# Nanobody changes against a dinitrogenase cofactor biosynthesis protein

The target is the dinitrogenase iron-molybdenum cofactor biosynthesis protein from Candidatus Syntrophonatronum acetioxidans.

Target sequence: MTCNHKLLKNQEVKKLALVAVTSAGSQRDSNFEVRFGRSPYFILFKEGSDKLEGVPNPGVEAEGGAGVKAVQFLMDQGVKKIITGKVGPHAKSALQEGDIEVYEGTGDKVEEVIGKYNQGRLQRLF

Starting nanobody, numbered sequentially like the target: QVQLVESGGGLVQVGGSLRLSCVVSGSISDIFSMGWYRQAPGKRREMVADIFFDDDPMYAGSVKGRFTISRDNAKKTSYLQMNNVKPEDTGVYYCRLLAGGAYWGQGTQVTVSS

A model of the two together, with the target as the first chain:
């Protein structure tokens, strides 16, 4: 009994991923942003943690390739999962090449969207 | 307000070791992560290592097994231990902080010579 608890605990630690949510602002109560490439911010969190970090999206300032630049930025941060709405075709290709899971965000505020994700209530887009 | 000061850069021979430090000063939010990036001449700045609030590190494939990132919360300092350095490790190394925003240091030069 006690040995099984230790083994399960170790396995659960290995499954945590860094997730990004497209956001209009840098705070947990910011509005969820449906457009990926030109989202002003990303809100980052690790699965199993309630700690959030808002970062500016460098893709917003791009003259071209905003979505691809945003994907490269997130990959550089080690992001493996994204919660967003509309993803352009070039960004989609880059996300698929990076094996990044994309989920459809539903809700008004980022914290609401994250809550749904944690409950398994968001659908995977690709 | 918030300042990141790198130190420990310099000349190091192939196969040698070097330790970089980054000290954060100023009023900051809770630290989400502290990282090290590098830029070689003519190349894009790339992630080298990042360490998160739960002390979980992440490494670029090219440095995994050779470099170690760590931090000291009391000193608001991150460290990059560079072992078995190679010529391709040459570049300017930048400290990056995520804590209520993204902050960057001015960079420190690392030059690997034979």

All structures and binding effects here are model predictions, and experiments might show something different.

1. Our first mutant combines I31W in CDR1 with A99E in CDR3, and it underperforms the starting design in silico. Originally, Ile31 only grazes the target's Lys51, and Ala99 its Glu53. With both changed, the model cannot place the nanobody reliably. Tryptophan may be too bulky, or the new glutamate may be repelled by Glu53, but we cannot separate the two effects.

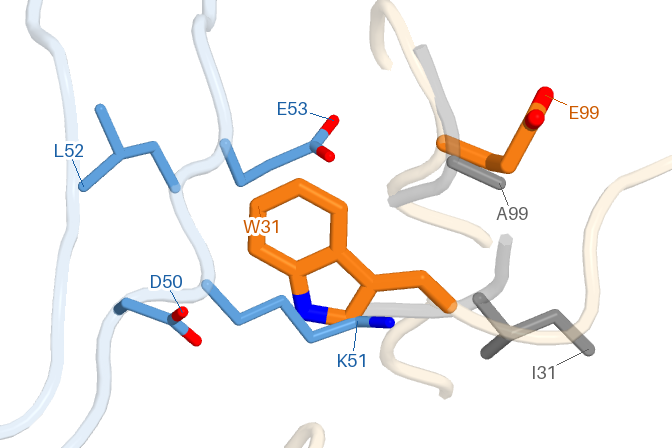
I31W and A99E overlaid on the earlier pose near target Asp50, Lys51, Leu52 and Glu53, with old side chains gray, new ones orange and target residues blue. Each close-up shows one of several predicted models, with close polar atoms joined by dashes; the text counts only contacts that most of the models share.

2. Still working from the start, we take D30E in CDR1 with D54S in CDR2. The pair is predicted to diminish binding. Both aspartates form salt bridges, Asp30 with the target's Lys51 and Asp54 with its Lys46, and the mutant has no dependable pose. Glutamate keeps the charge at a longer reach, while serine gives it up, so losing the attraction to Lys46 is one plausible cause.

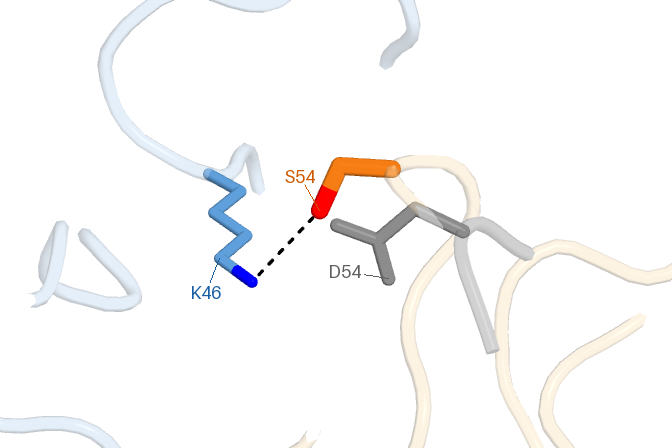
D54S beside the target's Lys46.

3. Next comes a single change in CDR2, P57V. By the model, this mutant is far more likely to bind, and it becomes the running best. Neither proline nor valine makes a lasting contact with the target here, yet the whole pose shifts.

In the nanobody's framework, Tyr37 trades its hydrogen bond to the target's Gln77 for one to the Gly78 backbone and settles against Asp76, while Arg45 gains a salt bridge to that same aspartate. The binder's Phe32 leaves target Leu44, and its Phe52 leaves Leu18. Proline restricts the backbone, so replacing it may let the nanobody seat itself differently.

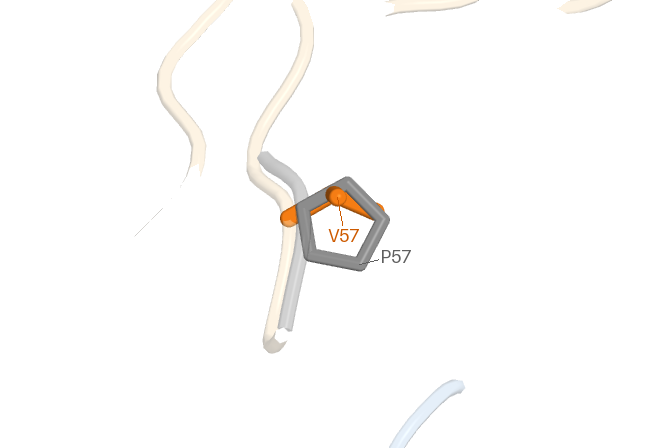
P57V, with the old binder overlaid on the new pose and no target residue near enough to draw.

4. On top of Val57, we add D30N in CDR1 and F53Y in CDR2. This mutant outperforms the running best in silico, and both changes carry forward. Asp30 no longer has a stable partner in the shifted pose, and Asn30 merely brushes the target's Glu53.

The binder's Phe53 rests on target Lys51, whereas Tyr53 lies against both Lys46 and Lys51 and hydrogen-bonds to Ser49. Elsewhere in the binder, Phe52 regains target Leu18, and Gly101 loses its backbone hydrogen bond to Glu53. A ring with a polar tip seems well suited to this loop of the target, though Asn30 may contribute too.

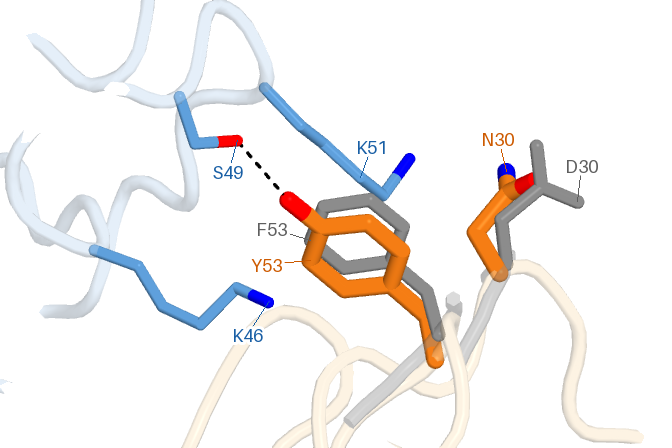
F53Y and D30N, shown with the target's Lys46, Ser49 and Lys51.

5. With V57W, the nanobody is less likely to bind, by the model, so valine stays. Val57 now sits just within reach of the target's Leu16, while tryptophan leans on Asn10, toward the target's N terminus. That new contact brings no net benefit, perhaps because such a large ring is awkward to accommodate here.

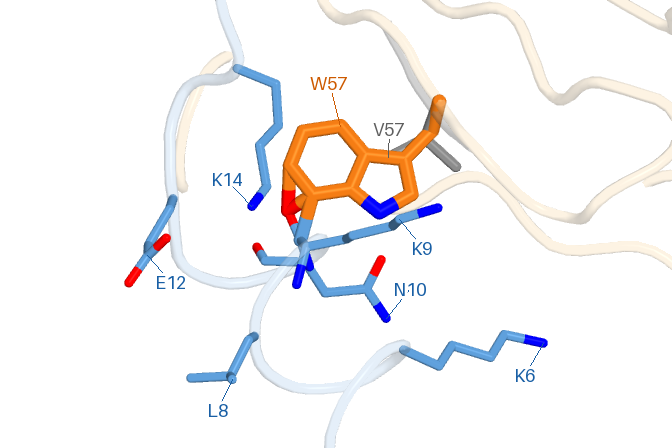
V57W near target Lys6, Leu8, Lys9, Asn10, Glu12 and Lys14, with the old binder overlaid on the new pose.

6. Now consider F52W in CDR2 together with R96G in CDR3. Binding is predicted to diminish sharply. In the running best, Phe52 nestles against the target's Leu16, Leu18 and Lys46, and Arg96 hydrogen-bonds to its Gln77. The mutant finds no convincing placement. A larger ring could overcrowd the leucine patch, and glycine removes the hydrogen-bonding side chain altogether; either could be responsible.

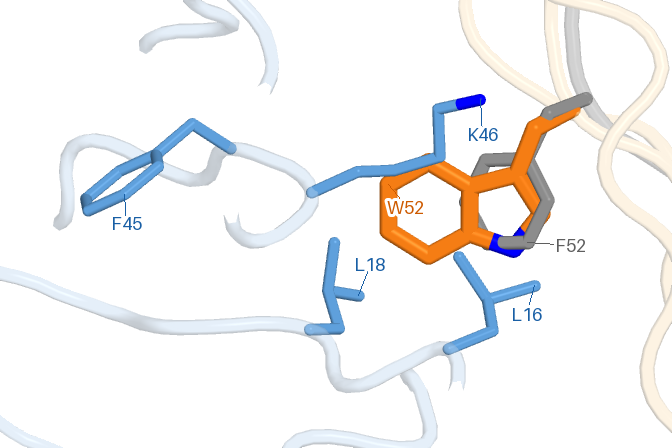
F52W overlaid on the earlier pose, among target Leu16, Leu18, Phe45 and Lys46.

7. This mutant pairs Y53F with D55G, both in CDR2, and it underperforms the running best in silico. Back as phenylalanine, the binder's residue 53 keeps target Lys51 but loses its contact with Lys46 and its hydrogen bond to Ser49. Binder position 55 has no persistent contact either way, and Phe32 picks up the target's Phe45. The result supports a role for the tyrosine hydroxyl, although glycine could also be loosening the loop.

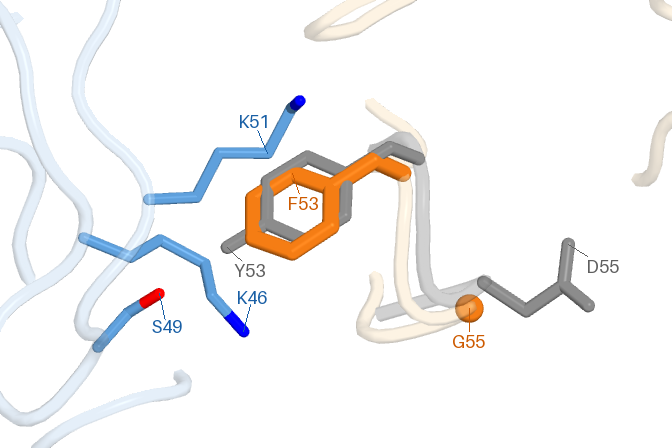
Y53F and D55G, with target Lys46, Ser49 and Lys51.

8. Combining N30Y with D54Q makes the nanobody much less likely to bind, by the model. Beforehand, Asn30 is only in glancing contact with the target's Glu53, and Asp54 forms a salt bridge with its Lys46. Afterward, the pose is too uncertain to read. As in mutant 2, removing the charge at binder position 54 accompanies a setback, but again position 30 changes with it, this time to a bulky ring.

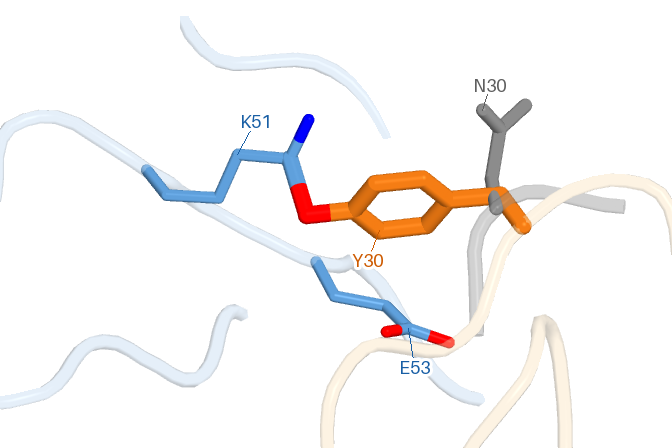
N30Y near the target's Lys51 and Glu53.

9. A99L, alone in CDR3, is predicted to diminish binding greatly. Ala99 hardly meets the target's Glu53, yet with leucine the model no longer settles on a binding arrangement. So light a contact does not explain so large an effect. One possibility is that a longer side chain disturbs the way this loop lies along the target's strand.

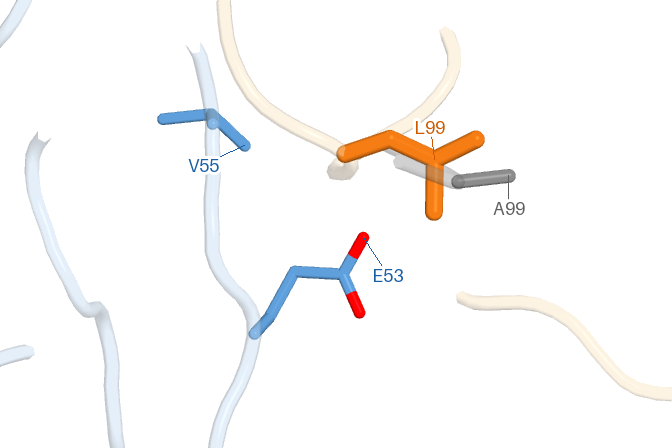
A99L overlaid on the earlier pose, next to target Glu53 and Val55.

10. A little further along CDR3, A102S underperforms the running best in silico. Ala102 sits against Phe73, on a helix of the target, while serine instead makes a hydrogen bond to Gln77. Apparently this polar contact does not repay the loss of the nonpolar one, perhaps because a hydroxyl must shed water to form it.

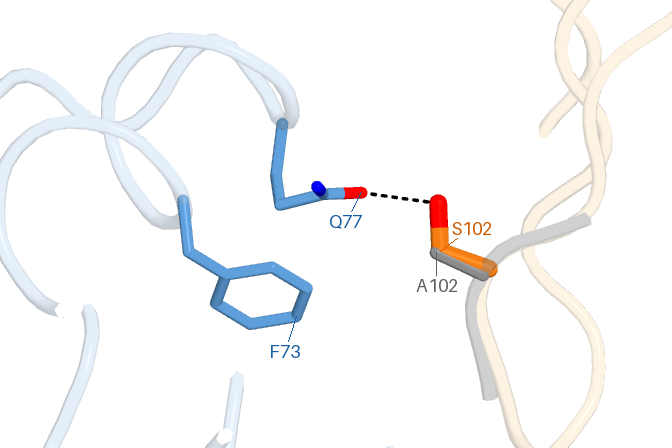
A102S with the target's Phe73 and Gln77.

11. Here we make Y53E in CDR2 and L98N in CDR3, and the model rates the mutant far less likely to bind. Tyr53 normally engages the target's Lys46, Ser49 and Lys51, while Leu98 fits against its Leu44, Val55 and Gln77. No trustworthy pose remains. Glutamate might look attractive beside lysines, but it lacks the ring, and asparagine is a poor match for leucine and valine. Both changes remove nonpolar surface, and either may be costly.

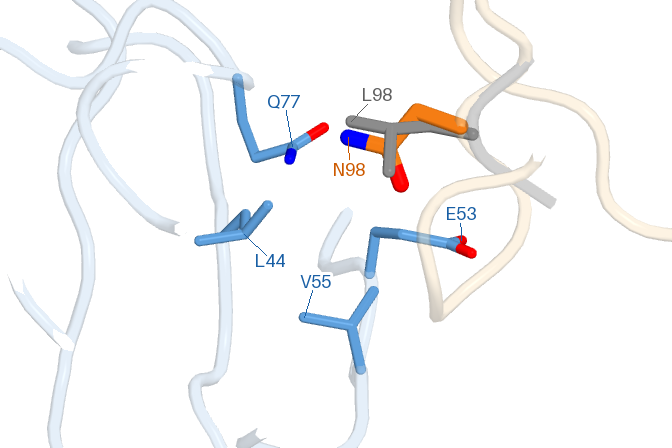
L98N overlaid on the earlier pose, with target Leu44, Glu53, Val55 and Gln77.

12. Returning to CDR1, the single change F32R underperforms by a wide margin in silico. Phe32 presses against the target's Leu18, Lys51 and Glu53, and with arginine the model cannot position the nanobody with confidence. Although arginine could in principle pair with Glu53, it would also bring positive charge near a leucine and a lysine. This site seems to prefer an uncharged ring over the leucine and the carbon stems of its charged neighbors.

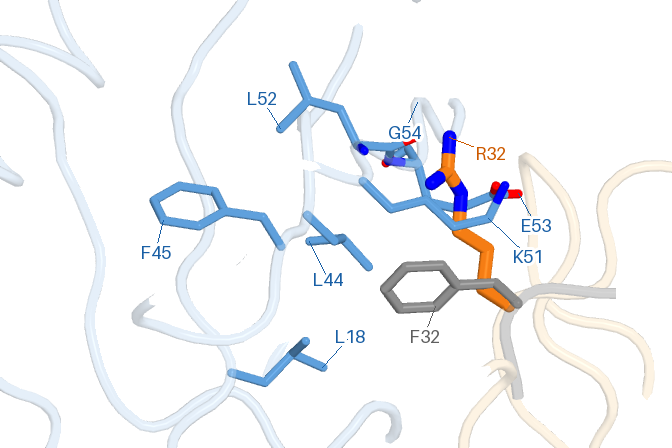
F32R overlaid on the earlier pose, near target Leu18, Leu44, Phe45 and Lys51 through Gly54.

13. V57M leaves predicted binding essentially unchanged, and the running best keeps its valine. Both side chains just skim the target's Leu16. Valine improves on proline, methionine matches valine and tryptophan falls short of it, which suggests that this position suits a moderately sized residue with an unconstrained backbone.

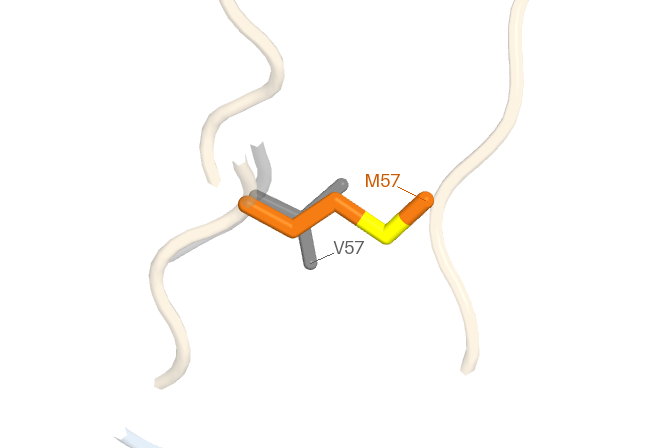
V57M, with no target residue close enough to be shown.

14. The neighboring changes Y53Q and D54E are predicted to diminish binding severely. The binder's Gln53 retains target Lys51 but gives up the tyrosine's contacts with Lys46 and Ser49. Glu54 still forms a salt bridge, though with Lys51 in place of Lys46.

The effects spread. The binder's Asp56 and Met58 come to rest on target Lys46, its Phe32 exchanges Leu18 for Leu52, and its Tyr37 loses both packing and a backbone hydrogen bond at Asp76. Keeping the charge is not enough in this pair, which suggests that side-chain shape and reach also matter.

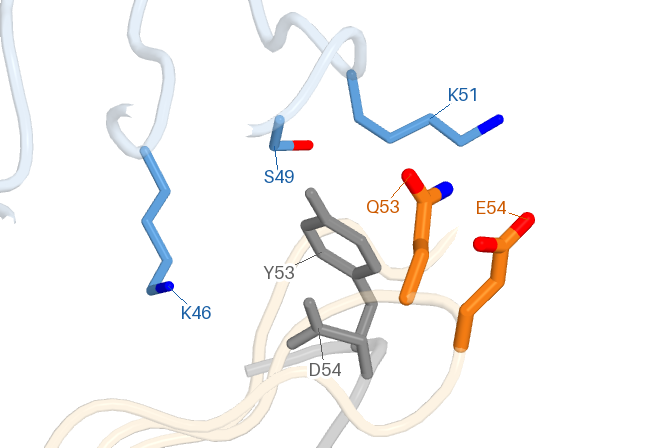
Y53Q and D54E with the target's Lys46, Ser49 and Lys51.

15. Take A99V and G101R, both in CDR3. Together they are predicted to boost binding, and this mutant becomes the running best. Val99, like alanine, only brushes the target's Glu53. Gly101 lightly meets target Glu53, Val55 and Pro56, and Arg101 keeps just the last two.

The clearer differences lie elsewhere: the binder's Arg96 now lies against target Gln77 and hydrogen-bonds to its backbone, while Ala102 leaves Phe73. The benefit may come from a small repositioning of the loop, and we cannot assign it to either change. Valine is evidently tolerated in this company, whereas the longer leucine alone is not.

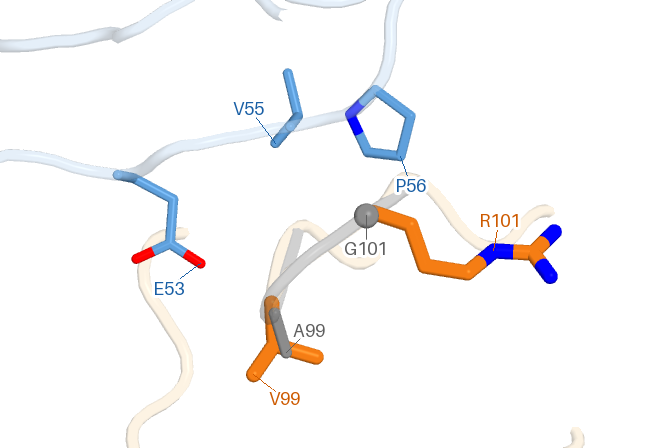
G101R and A99V near target Glu53, Val55 and Pro56.

16. With G100I in that same loop, the nanobody becomes far less likely to bind, by the model. Gly100 makes a backbone hydrogen bond to the target's Glu53, and the isoleucine mutant has no well-defined pose. Glycine permits a close approach and unusual backbone angles, both of which a branched side chain could prevent.

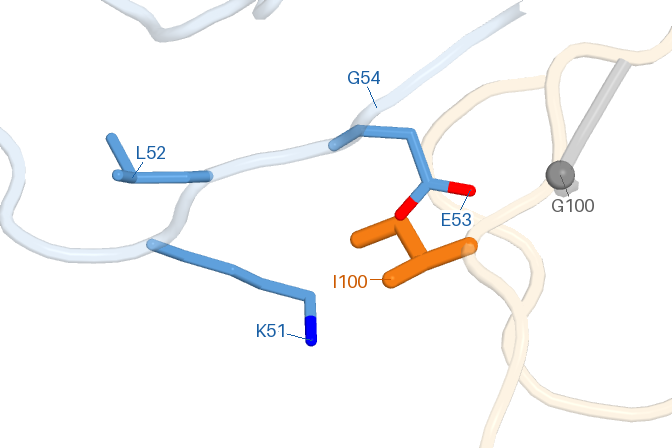
G100I overlaid on the earlier pose, alongside target Lys51, Leu52, Glu53 and Gly54.

The best design overall is mutant 15, which carries D30N, F53Y, P57V, A99V and G101R. It far outperforms the start in silico, although the model is only moderately confident of its interface.

Final sequence: QVQLVESGGGLVQVGGSLRLSCVVSGSISNIFSMGWYRQAPGKRREMVADIFYDDDVMYAGSVKGRFTISRDNAKKTSYLQMNNVKPEDTGVYYCRLLVGRAYWGQGTQVTVSS

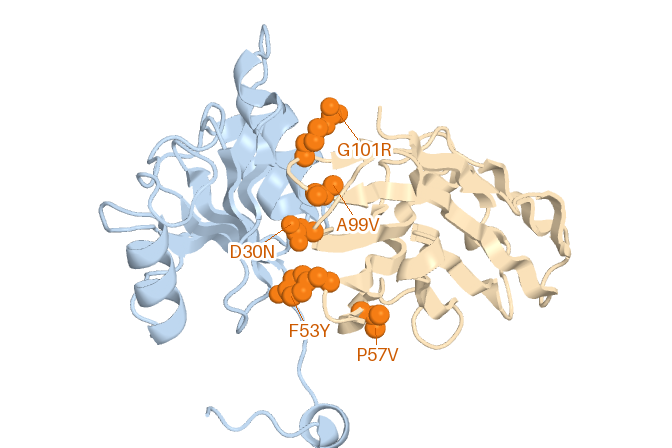
The whole final complex, with the target pale blue, the binder pale orange and the side chains that differ from the start as orange spheres.

So what does this target want? The predictions favor aromatic rings over its leucine patch, with the binder's Phe32 on Leu18 and its Phe52 on Leu16 and Leu18. Around the target's Lys46, Ser49 and Lys51, they favor Tyr53, offering both a ring and a hydroxyl, with Asp54 and Asp56 forming salt bridges to Lys46.

At the end of the target's helix, around Asp76, Gln77 and Gly78, the favored partners are the binder's Tyr37 and Arg96 for backbone hydrogen bonds, Arg45 for a salt bridge and Trp104 for packing. Along the target's strand, Gly100 supplies a backbone hydrogen bond to Glu53. Behind these contacts, the model prefers valine or methionine at binder position 57, and a compact residue at 99.

In the binder, the predictions argue against proline or tryptophan at 57, arginine at 32, leucine at 99, isoleucine at 100 and serine at 102. More tentatively, since these changes come only in pairs, they discourage enlarging Phe52 or replacing Tyr53, Asp54, Arg96 or Leu98.